# Single changes to a nanobody against an archaeal nucleotide-binding protein

The target is a nucleotide-binding protein from Hadesarchaea archaeon, possibly a single domain of it.

Target sequence: MASLSNKRKIEVVADTSFLMIPGMYGVNIIDELERVTEGKFVLLVPTAVVGELERIAEKKSAKERAAARIALEIVKKWGKVIKADGPADEVIIKLAAKRAVGTGDRGLRKKLRRMGIPTIFLRQRNHLEVEGYMEG

Starting nanobody binder, numbered sequentially along its chain: QVQLQESGGGLVQAGGSLRLSCKASGITFSRNVMTWYRQAPGKERELVALILPRGTIYTVDSVKGRFTISRDNVQNTVYLEMNNLKPEDTAVYYCNAQDGDTYREYWGQGTQVTVSS

Here is the predicted structure of the unmutated complex.
């Protein structure tokens, strides 16, 4: 009866710093997410994070603007955008129940670790690593 | 059909304590993230504390150590214990529920907390 089993996708809530990784460091976060989740994930992107990316795409250094535009294309192609407005770290925390969080922000990672929420982050500027336990 | 009913607000002297309650109906309470927000006159609504379905909490720095959120999944109620109250805590306090599966949000009507100096 193994055919009745549905493996649940790992839901990954992404903040701005995570989505900026491909443009800032040249790391393909979609490939890396596939590797660390063993093939199946849903990339959740709150509207608060989309808004931050849009502001970066207009007002930051040339490198950051380009990275934000790449991030927005990743959201368009791979992201499930969900309506969640307000300060981005509050939005991320509210969405984190039974999920993993992709973030490069050290402060947010510390809060999430204290809450027992697994995080996915860039290590050595070349790969993603998981801190904590992800249930799939 | 969803209802969130706050209670426990009122007038209190600085240094005092209050306990807010929010009773929920019409939702699958055990699946919801429960959050207390507050809004002072002329200011934007701000998050105060939240509690995840499994009981993990987050509290903003300005009230950390003074306010404690908790939940009772049998009574479908979330609480905010507020100690060592200050005049700057004066606000309307709102209960918020967000469903973990559908992301839908629900809001209570609010309860006034006034802290006199």
């Amino acid at each position: 009866m193994a055919s009745l089993s549905n493996k649940r996708k790992i839901e990954v809530v992404a903040d701005t710093s995570f989505l900026m990784i491909p443009g800032m460091y040249g790391v393909n976060i979609i490939d890396e997410l596939e590797r660390v989740t063993e093939g199946k994930f849903v990339l959740l992107v709150p509207t608060a994070v989309v808004g931050e990316l849009e502001r970066i795409a207009e007002k930051k250094s040339a490198k950051e603007r380009a990275a934000a535009r790449i991030a927005l294309e990743i959201v368009k192609k791979w992201g499930k955008v969900i309506k969640a407005d307000g300060p981005a770290d509050e939005v991320i925390i509210k969405l984190a129940a039974k999920r993993a969080v992709g973030t490069g922000d050290r402060g947010l990672r510390k809060k999430l670790r204290r809450m027992g929420i697994p995080t996915i982050f860039l290590r050595q500027r070349n790969h993603l690593e998981v801190e904590g336990y992800m249930e799939g | 059909q969803v209802q969130l009913q706050e209670s426990g607000g009122g007038l209190v002297q600085a240094g005092g304590s209050l306990r807010l309650s929010c009773k929920a109906s019409g939702i699958t309470f055990s699946r919801n993230v429960m959050t207390w927000y507050r809004q002072a006159p002329g200011k934007e609504r701000e998050l105060v504390a939240l509690i995840l379905p499994r009981g993990t909490i987050y509290t903003v720095d300005s009230v950390k150590g003074r306010f404690t959120i908790s939940r009772d999944n049998v009574q479908n109620t979330v609480y905010l214990e507020m100690n060592n109250l200050k005049p700057e805590d004066t606000a309307v306090y709102y209960c918020n529920a967000q469903d973990g599966d559908t992301y839908r949000e629900y809001w209570g009507q609010g309860t006034q907390v006034t802290v006199s100096s």

All structures and shifts in binding here are a computational model's predictions, not measurements.

## Step 1: T102N

What happens when the binder's T102, in CDR3, becomes asparagine?

Prediction: The variant ranks about level with the starting design, which remains the incumbent. The model cannot place the starting binder reliably, and N102 makes no consistent contact with the target, so nothing distinguishes these small polar side chains.

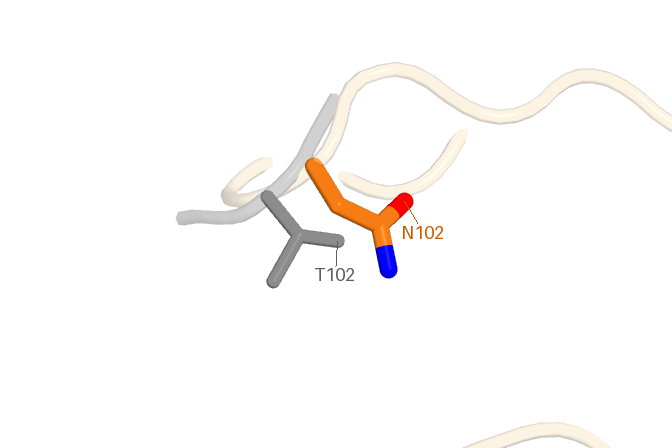
Close-up of T102N, with the old side chain gray and the new one orange; target residues, blue in the close-ups, are too distant to be drawn here. Here and below, any dashes link polar atoms that lie close in one sampled model; the discussion ignores those that don't recur across predictions.

## Step 2: Q98E

Does a negative charge at binder position 98, in CDR3, help or hurt?

Prediction: Q98E is disfavored by the calculation and is dropped. Glutamate has nearly the shape of glutamine but gives up the amide's ability to donate hydrogen bonds. Neither design docks convincingly, so contacts cannot explain the difference.

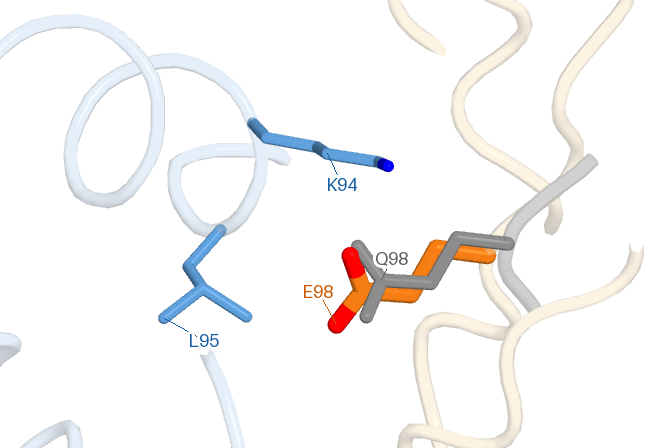
Close-up of Q98E with target K94 and L95.

## Step 3: Y103I

How does isoleucine compare with the binder's Y103 in CDR3?

Prediction: It ranks worse, and tyrosine stays. A flat aromatic ring gives way to a shorter, branched side chain, but with both placements uncertain, the loss cannot be traced to any contact.

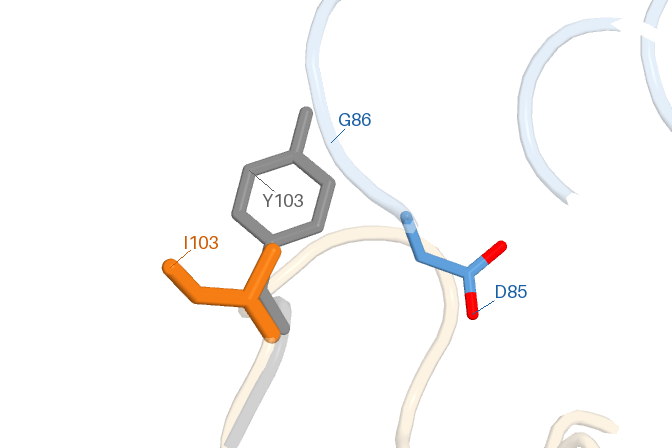
Close-up of Y103I with target D85 and G86, the old binder laid onto the new pose.

## Step 4: G100A

What does adding a methyl group at the binder's G100, in CDR3, do?

Prediction: The modelled interface improves, and G100A becomes the incumbent. The binder now has a defined position, with the backbone of its A100 hydrogen-bonding to target R99. Because that bond does not use the side chain, alanine may act indirectly, restricting a loop that glycine leaves flexible.

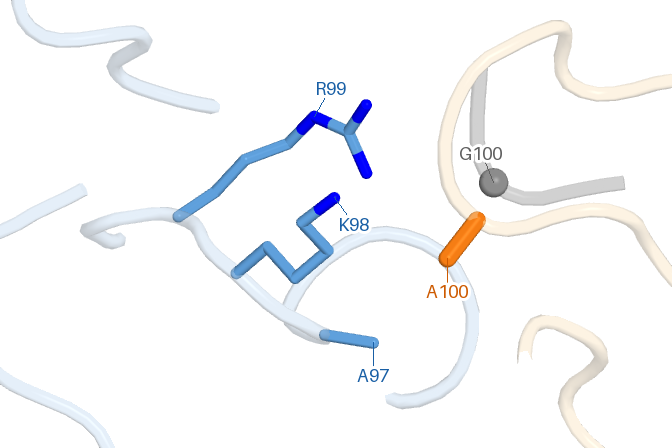
Close-up of G100A with target A97, K98 and R99.

## Step 5: L52F

How does the incumbent respond to phenylalanine at L52, in CDR2?

Prediction: The variant is expected to be a much weaker binder and is discarded. Binder L52 rests against target M115, whereas with phenylalanine the model finds no dependable arrangement. Both side chains are hydrophobic, so the bulkier ring may be hard to accommodate as this particular design sits on the target.

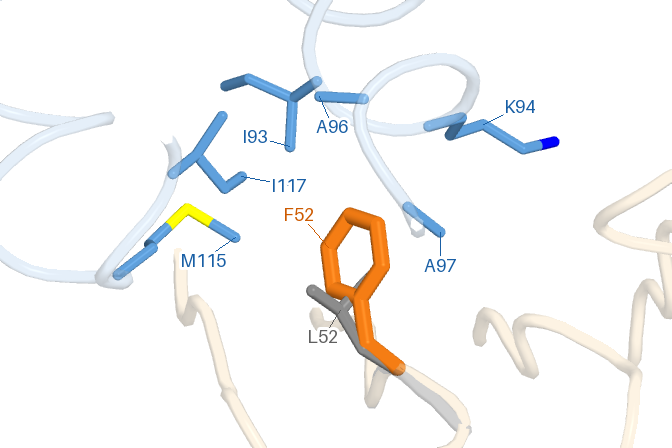
Close-up of L52F on the earlier design's pose, with target I93, A96, A97, M115 and I117.

## Step 6: Y103R

Can arginine stand in for the binder's Y103?

Prediction: Y103R ranks far worse, so the incumbent stands. The tyrosine lies against target I82, L95 and R99 and hydrogen-bonds to that arginine; the variant has no reliable placement. A positive side chain is probably a poor match for a largely hydrophobic patch that already has a positive neighbor.

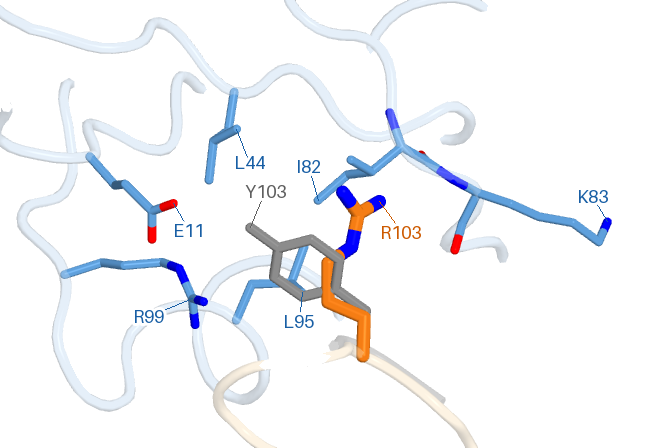
Close-up of Y103R on the earlier design's pose, with target L44, I82, L95 and R99.

## Step 7: D101K

What follows from reversing the charge at the binder's D101, in CDR3?

Prediction: The modelled interface deteriorates sharply, and aspartate is retained. Binder D101 forms a salt bridge with target K98, and with lysine the docking becomes uncertain. The likely cause is that a positive charge now faces target K98 and R99, turning attraction into repulsion.

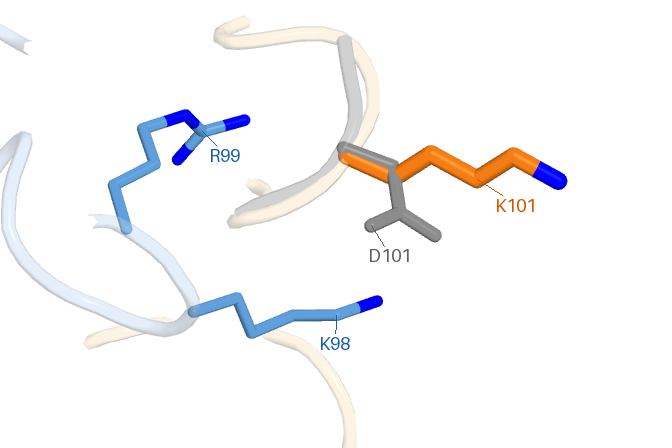
Close-up of D101K on the earlier design's pose, with target K98 and R99.

## Step 8: L50I

Does it matter whether binder position 50, in CDR2, holds leucine or isoleucine?

Prediction: The calculation is essentially indifferent, and the incumbent keeps leucine. Binder L50 touches target I93, while I50 touches both I93 and K94. Either isomer seems to supply suitable hydrophobic surface against this helix, and the added contact brings no clear gain.

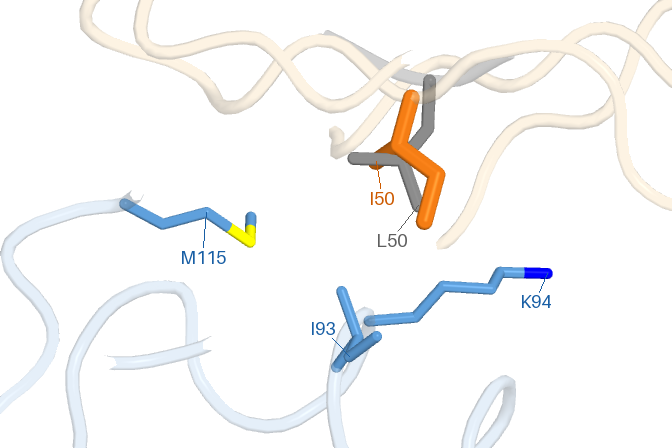
Close-up of L50I with target I93, K94 and M115.

## Step 9: Y103F

What is the effect of removing the hydroxyl from the binder's Y103?

Prediction: Y103F is favored by the calculation, making G100A + Y103F the incumbent. Phenylalanine keeps the packing against target I82, L95 and R99 but gives up the hydrogen bond to R99. This suggests that the ring is what counts, and that the hydroxyl's bond does not repay the cost of bringing a polar group into a greasy patch.

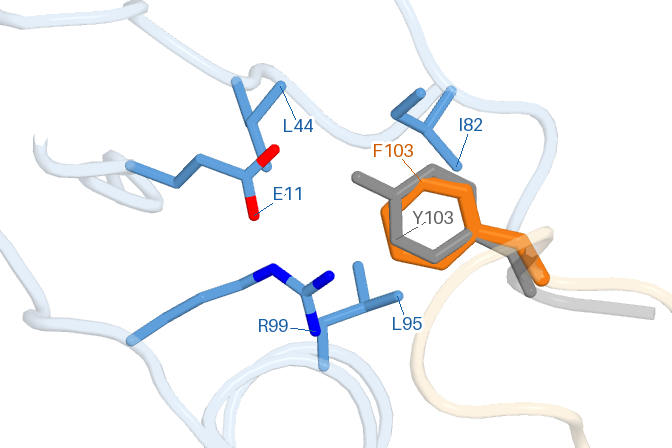
Close-up of Y103F with target L44, I82, L95 and R99.

## Step 10: L50P

How does proline fare in place of the binder's L50?

Prediction: It ranks far below the incumbent and is rejected. Leucine sits against target I93, but the variant docks differently, with its P50 against target I70. Proline constrains the backbone and lacks an amide hydrogen, so it may distort the start of CDR2 in a way that leucine and isoleucine do not.

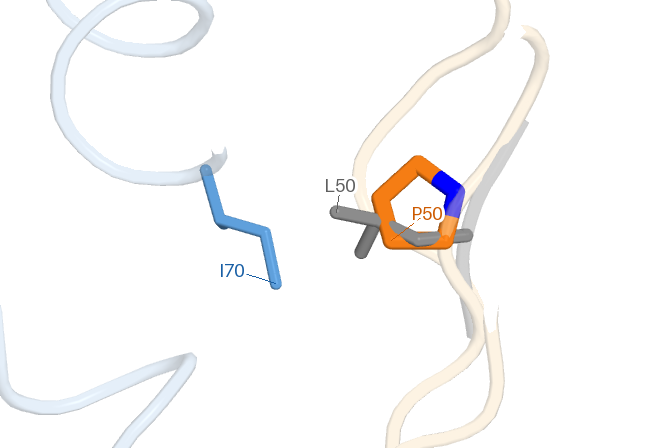
Close-up of L50P with target I70, the old binder laid onto the new pose.

## Step 11: Y58F

What happens when the binder's Y58, in CDR2, loses its hydroxyl?

Prediction: Y58F is strongly disfavored by the calculation, and tyrosine stays. Binder Y58 nestles against target I93 and M115, while the variant cannot be placed with confidence. The contacts do not explain this, since they show no hydrogen bond to the target from that hydroxyl. A swap that helps at one tyrosine need not help at another.

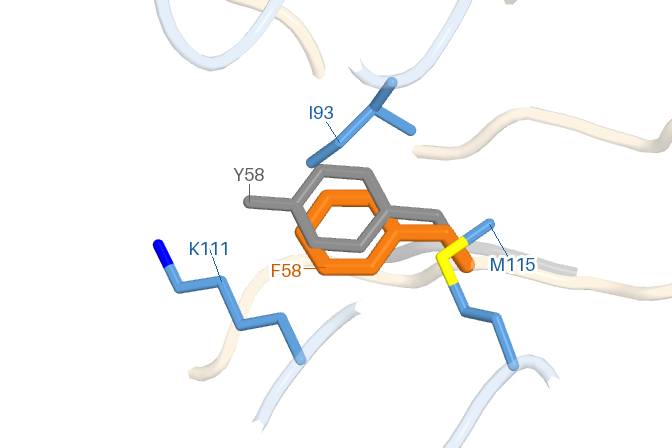
Close-up of Y58F with target I93, K111 and M115.

## Step 12: A100N

How does asparagine compare with alanine at binder position 100?

Prediction: The variant is expected to be a stronger binder, and the incumbent now carries N100 and F103. The backbone hydrogen bond to target R99 persists, and the new side chain bonds to R99 and to the backbone of target A97. An amide can both donate and accept hydrogen bonds, which plausibly suits this target loop.

Contacts shift elsewhere too. Binder L50 gains contact with target K94, binder R54 comes near the like-charged target K98, and binder D101 loses its salt bridge to K98. That bridge is evidently dispensable in this design.

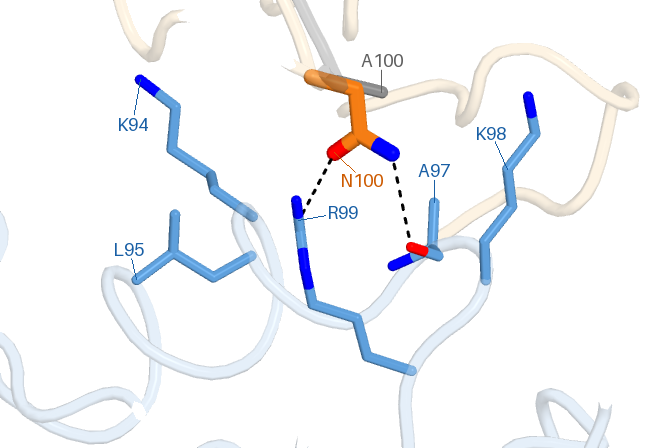
Close-up of A100N with target K94, L95, A97, K98 and R99.

## Step 13: V33I

What does an extra carbon do at the binder's V33, in CDR1?

Prediction: The modelled interface deteriorates severely, so valine remains. Binder V33 only grazes target K94, yet with isoleucine the binder has no settled position. So light a contact says little about why, though there may be no room for a larger side chain.

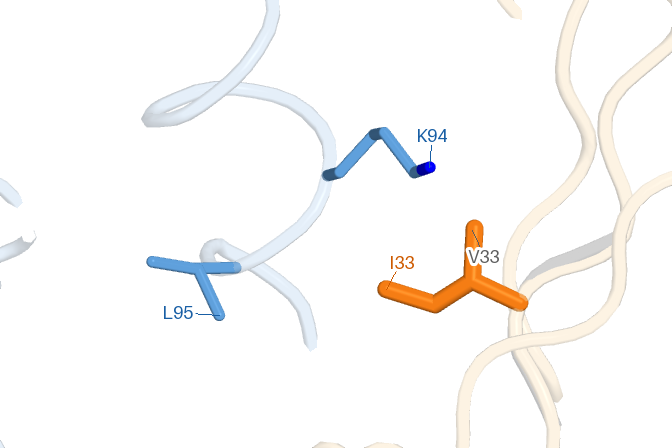
Close-up of V33I on the earlier design's pose, with target K94 and L95.

## Step 14: L52F

How does L52F fare in the binder that carries N100 and F103?

Prediction: It ranks better and joins the incumbent. In this design binder L52 contacts target A97, whereas F52 spreads across target A96, A97, M115 and I117, a hydrophobic surface that seems well suited to a broad ring. Binder Q98 also gains contact with target K94, while binder L50 loses touch with target I93.

The same change ranks far worse in step 5. The intervening Y103F + A100N may seat the binder so that the ring fits, but no variant shows which of them matters.

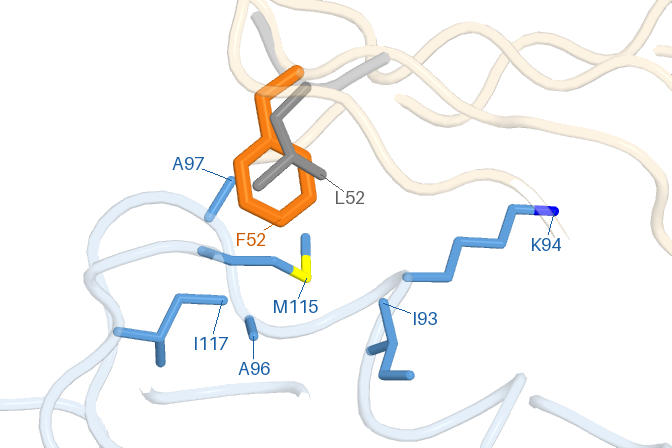
Close-up of L52F with target A96, A97, M115 and I117.

## Step 15: F103D

How does aspartate do in place of the binder's F103?

Prediction: F103D is expected to be a far weaker binder and is set aside. The ring covers target I82, L95 and R99, and without it the model cannot dock the binder reliably. Aspartate could in principle pair with that arginine, but it offers little hydrophobic surface. Together with isoleucine and arginine, it points to a preference for an aromatic ring here.

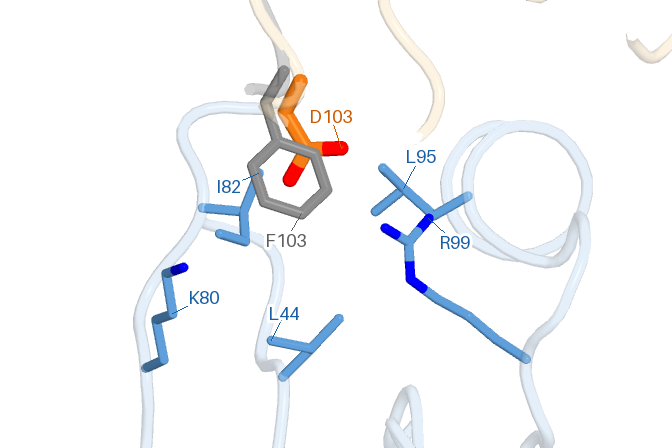
Close-up of F103D on the earlier design's pose, with target K80, I82, L95 and R99.

## Step 16: N100K

What does lysine do in place of the binder's N100?

Prediction: The calculation disfavors it, and the incumbent keeps asparagine. Binder K100 preserves the backbone hydrogen bond to target R99 and leans on target A97 and K98, but the side-chain bonds to A97 and R99 disappear. The packing apparently fails to compensate, and a positive charge beside target K98 and R99 may add a penalty.

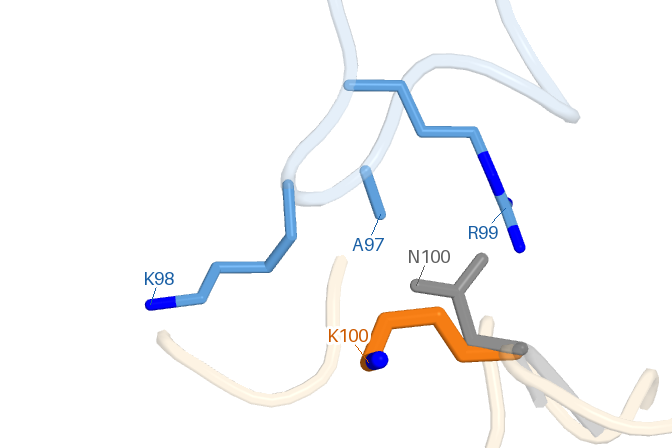
Close-up of N100K with target A97, K98 and R99.

## Step 17: V33Q

How does polar glutamine compare with the binder's V33?

Prediction: V33Q ranks far worse and is not kept. Valine just brushes target K94 and A97, and the glutamine variant has no trustworthy placement. Isoleucine and glutamine differ in polarity but are both larger than valine, so crowding is a plausible shared cause, though the contacts do not establish it.

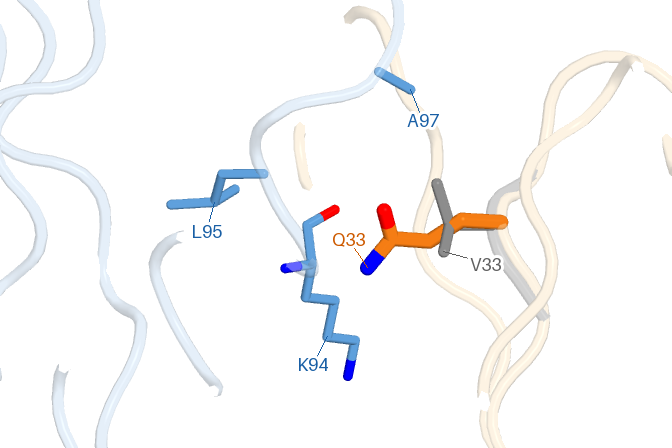
Close-up of V33Q on the earlier design's pose, with target K94, L95 and A97.

## Step 18: Y58N

Can asparagine take over from the binder's Y58?

Prediction: The modelled interface deteriorates greatly, and the incumbent is unchanged. Tyrosine's packing against target I93 and M115 is lost as the binder adopts another pose, where its N58 hydrogen-bonds to target N28 and touches target W78. Since neither a plain ring nor a small polar group substitutes, this position may need both the ring and the hydroxyl.

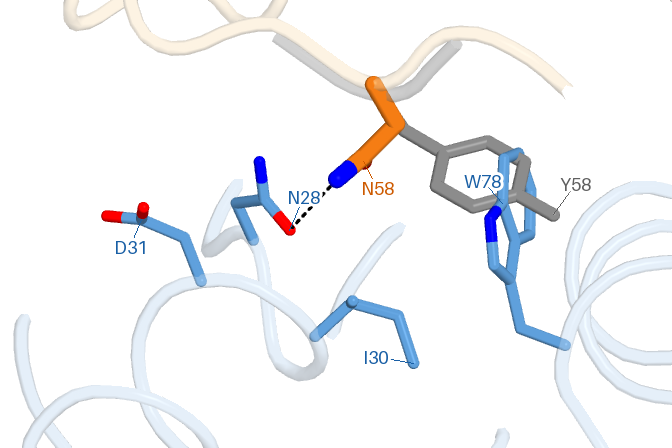
Close-up of Y58N with target N28, I30, D31 and W78, the old binder laid onto the new pose.

## The resulting design

The best design overall is L52F + G100N + Y103F, with position 100 reached by way of alanine. It ranks far better than the start, and its interface is predicted with confidence.

Final sequence: QVQLQESGGGLVQAGGSLRLSCKASGITFSRNVMTWYRQAPGKERELVALIFPRGTIYTVDSVKGRFTISRDNVQNTVYLEMNNLKPEDTAVYYCNAQDNDTFREYWGQGTQVTVSS

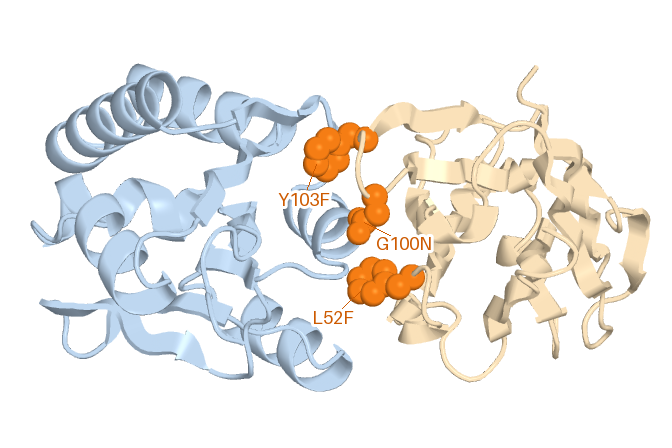
The whole final complex, with the target pale blue, the binder pale orange and the side chains that differ from the start as orange spheres.

## What this target wants from a binder

The predictions favor aromatic side chains on the target's hydrophobic surfaces. Binder F103 covers target I82, L95 and the side chain of R99, where phenylalanine outranks tyrosine. Binder Y58 lies on target I93 and M115, where tyrosine outranks both alternatives tried. Binder F52 covers target A96, A97, M115 and I117, but is favored only in the design that already has N100 and F103.

At the target loop from A97 to R99, the calculation prefers a compact, neutral hydrogen-bonding side chain, supplied by binder N100. Leucine or isoleucine serves at binder position 50, beside the target's helix.

Target K94 is a focus of the modelled interface, with hydrogen bonds from binder Y37 and N96, a salt bridge from binder E105, and packing from binder L50 and Q98. Binder L47 also rests on target E90, and binder T56 on target M115. Of these binder positions, only 50 and 98 are varied, so the importance of the others is untested.

The predictions argue against lysine at binder positions 100 and 101, isoleucine or charged residues at 103, glutamate at 98, proline at 50, and enlarging V33. Like charges remain close between binder R54 and target K98, and between binder K64 and target R114; whether relieving them would improve predicted binding is unknown.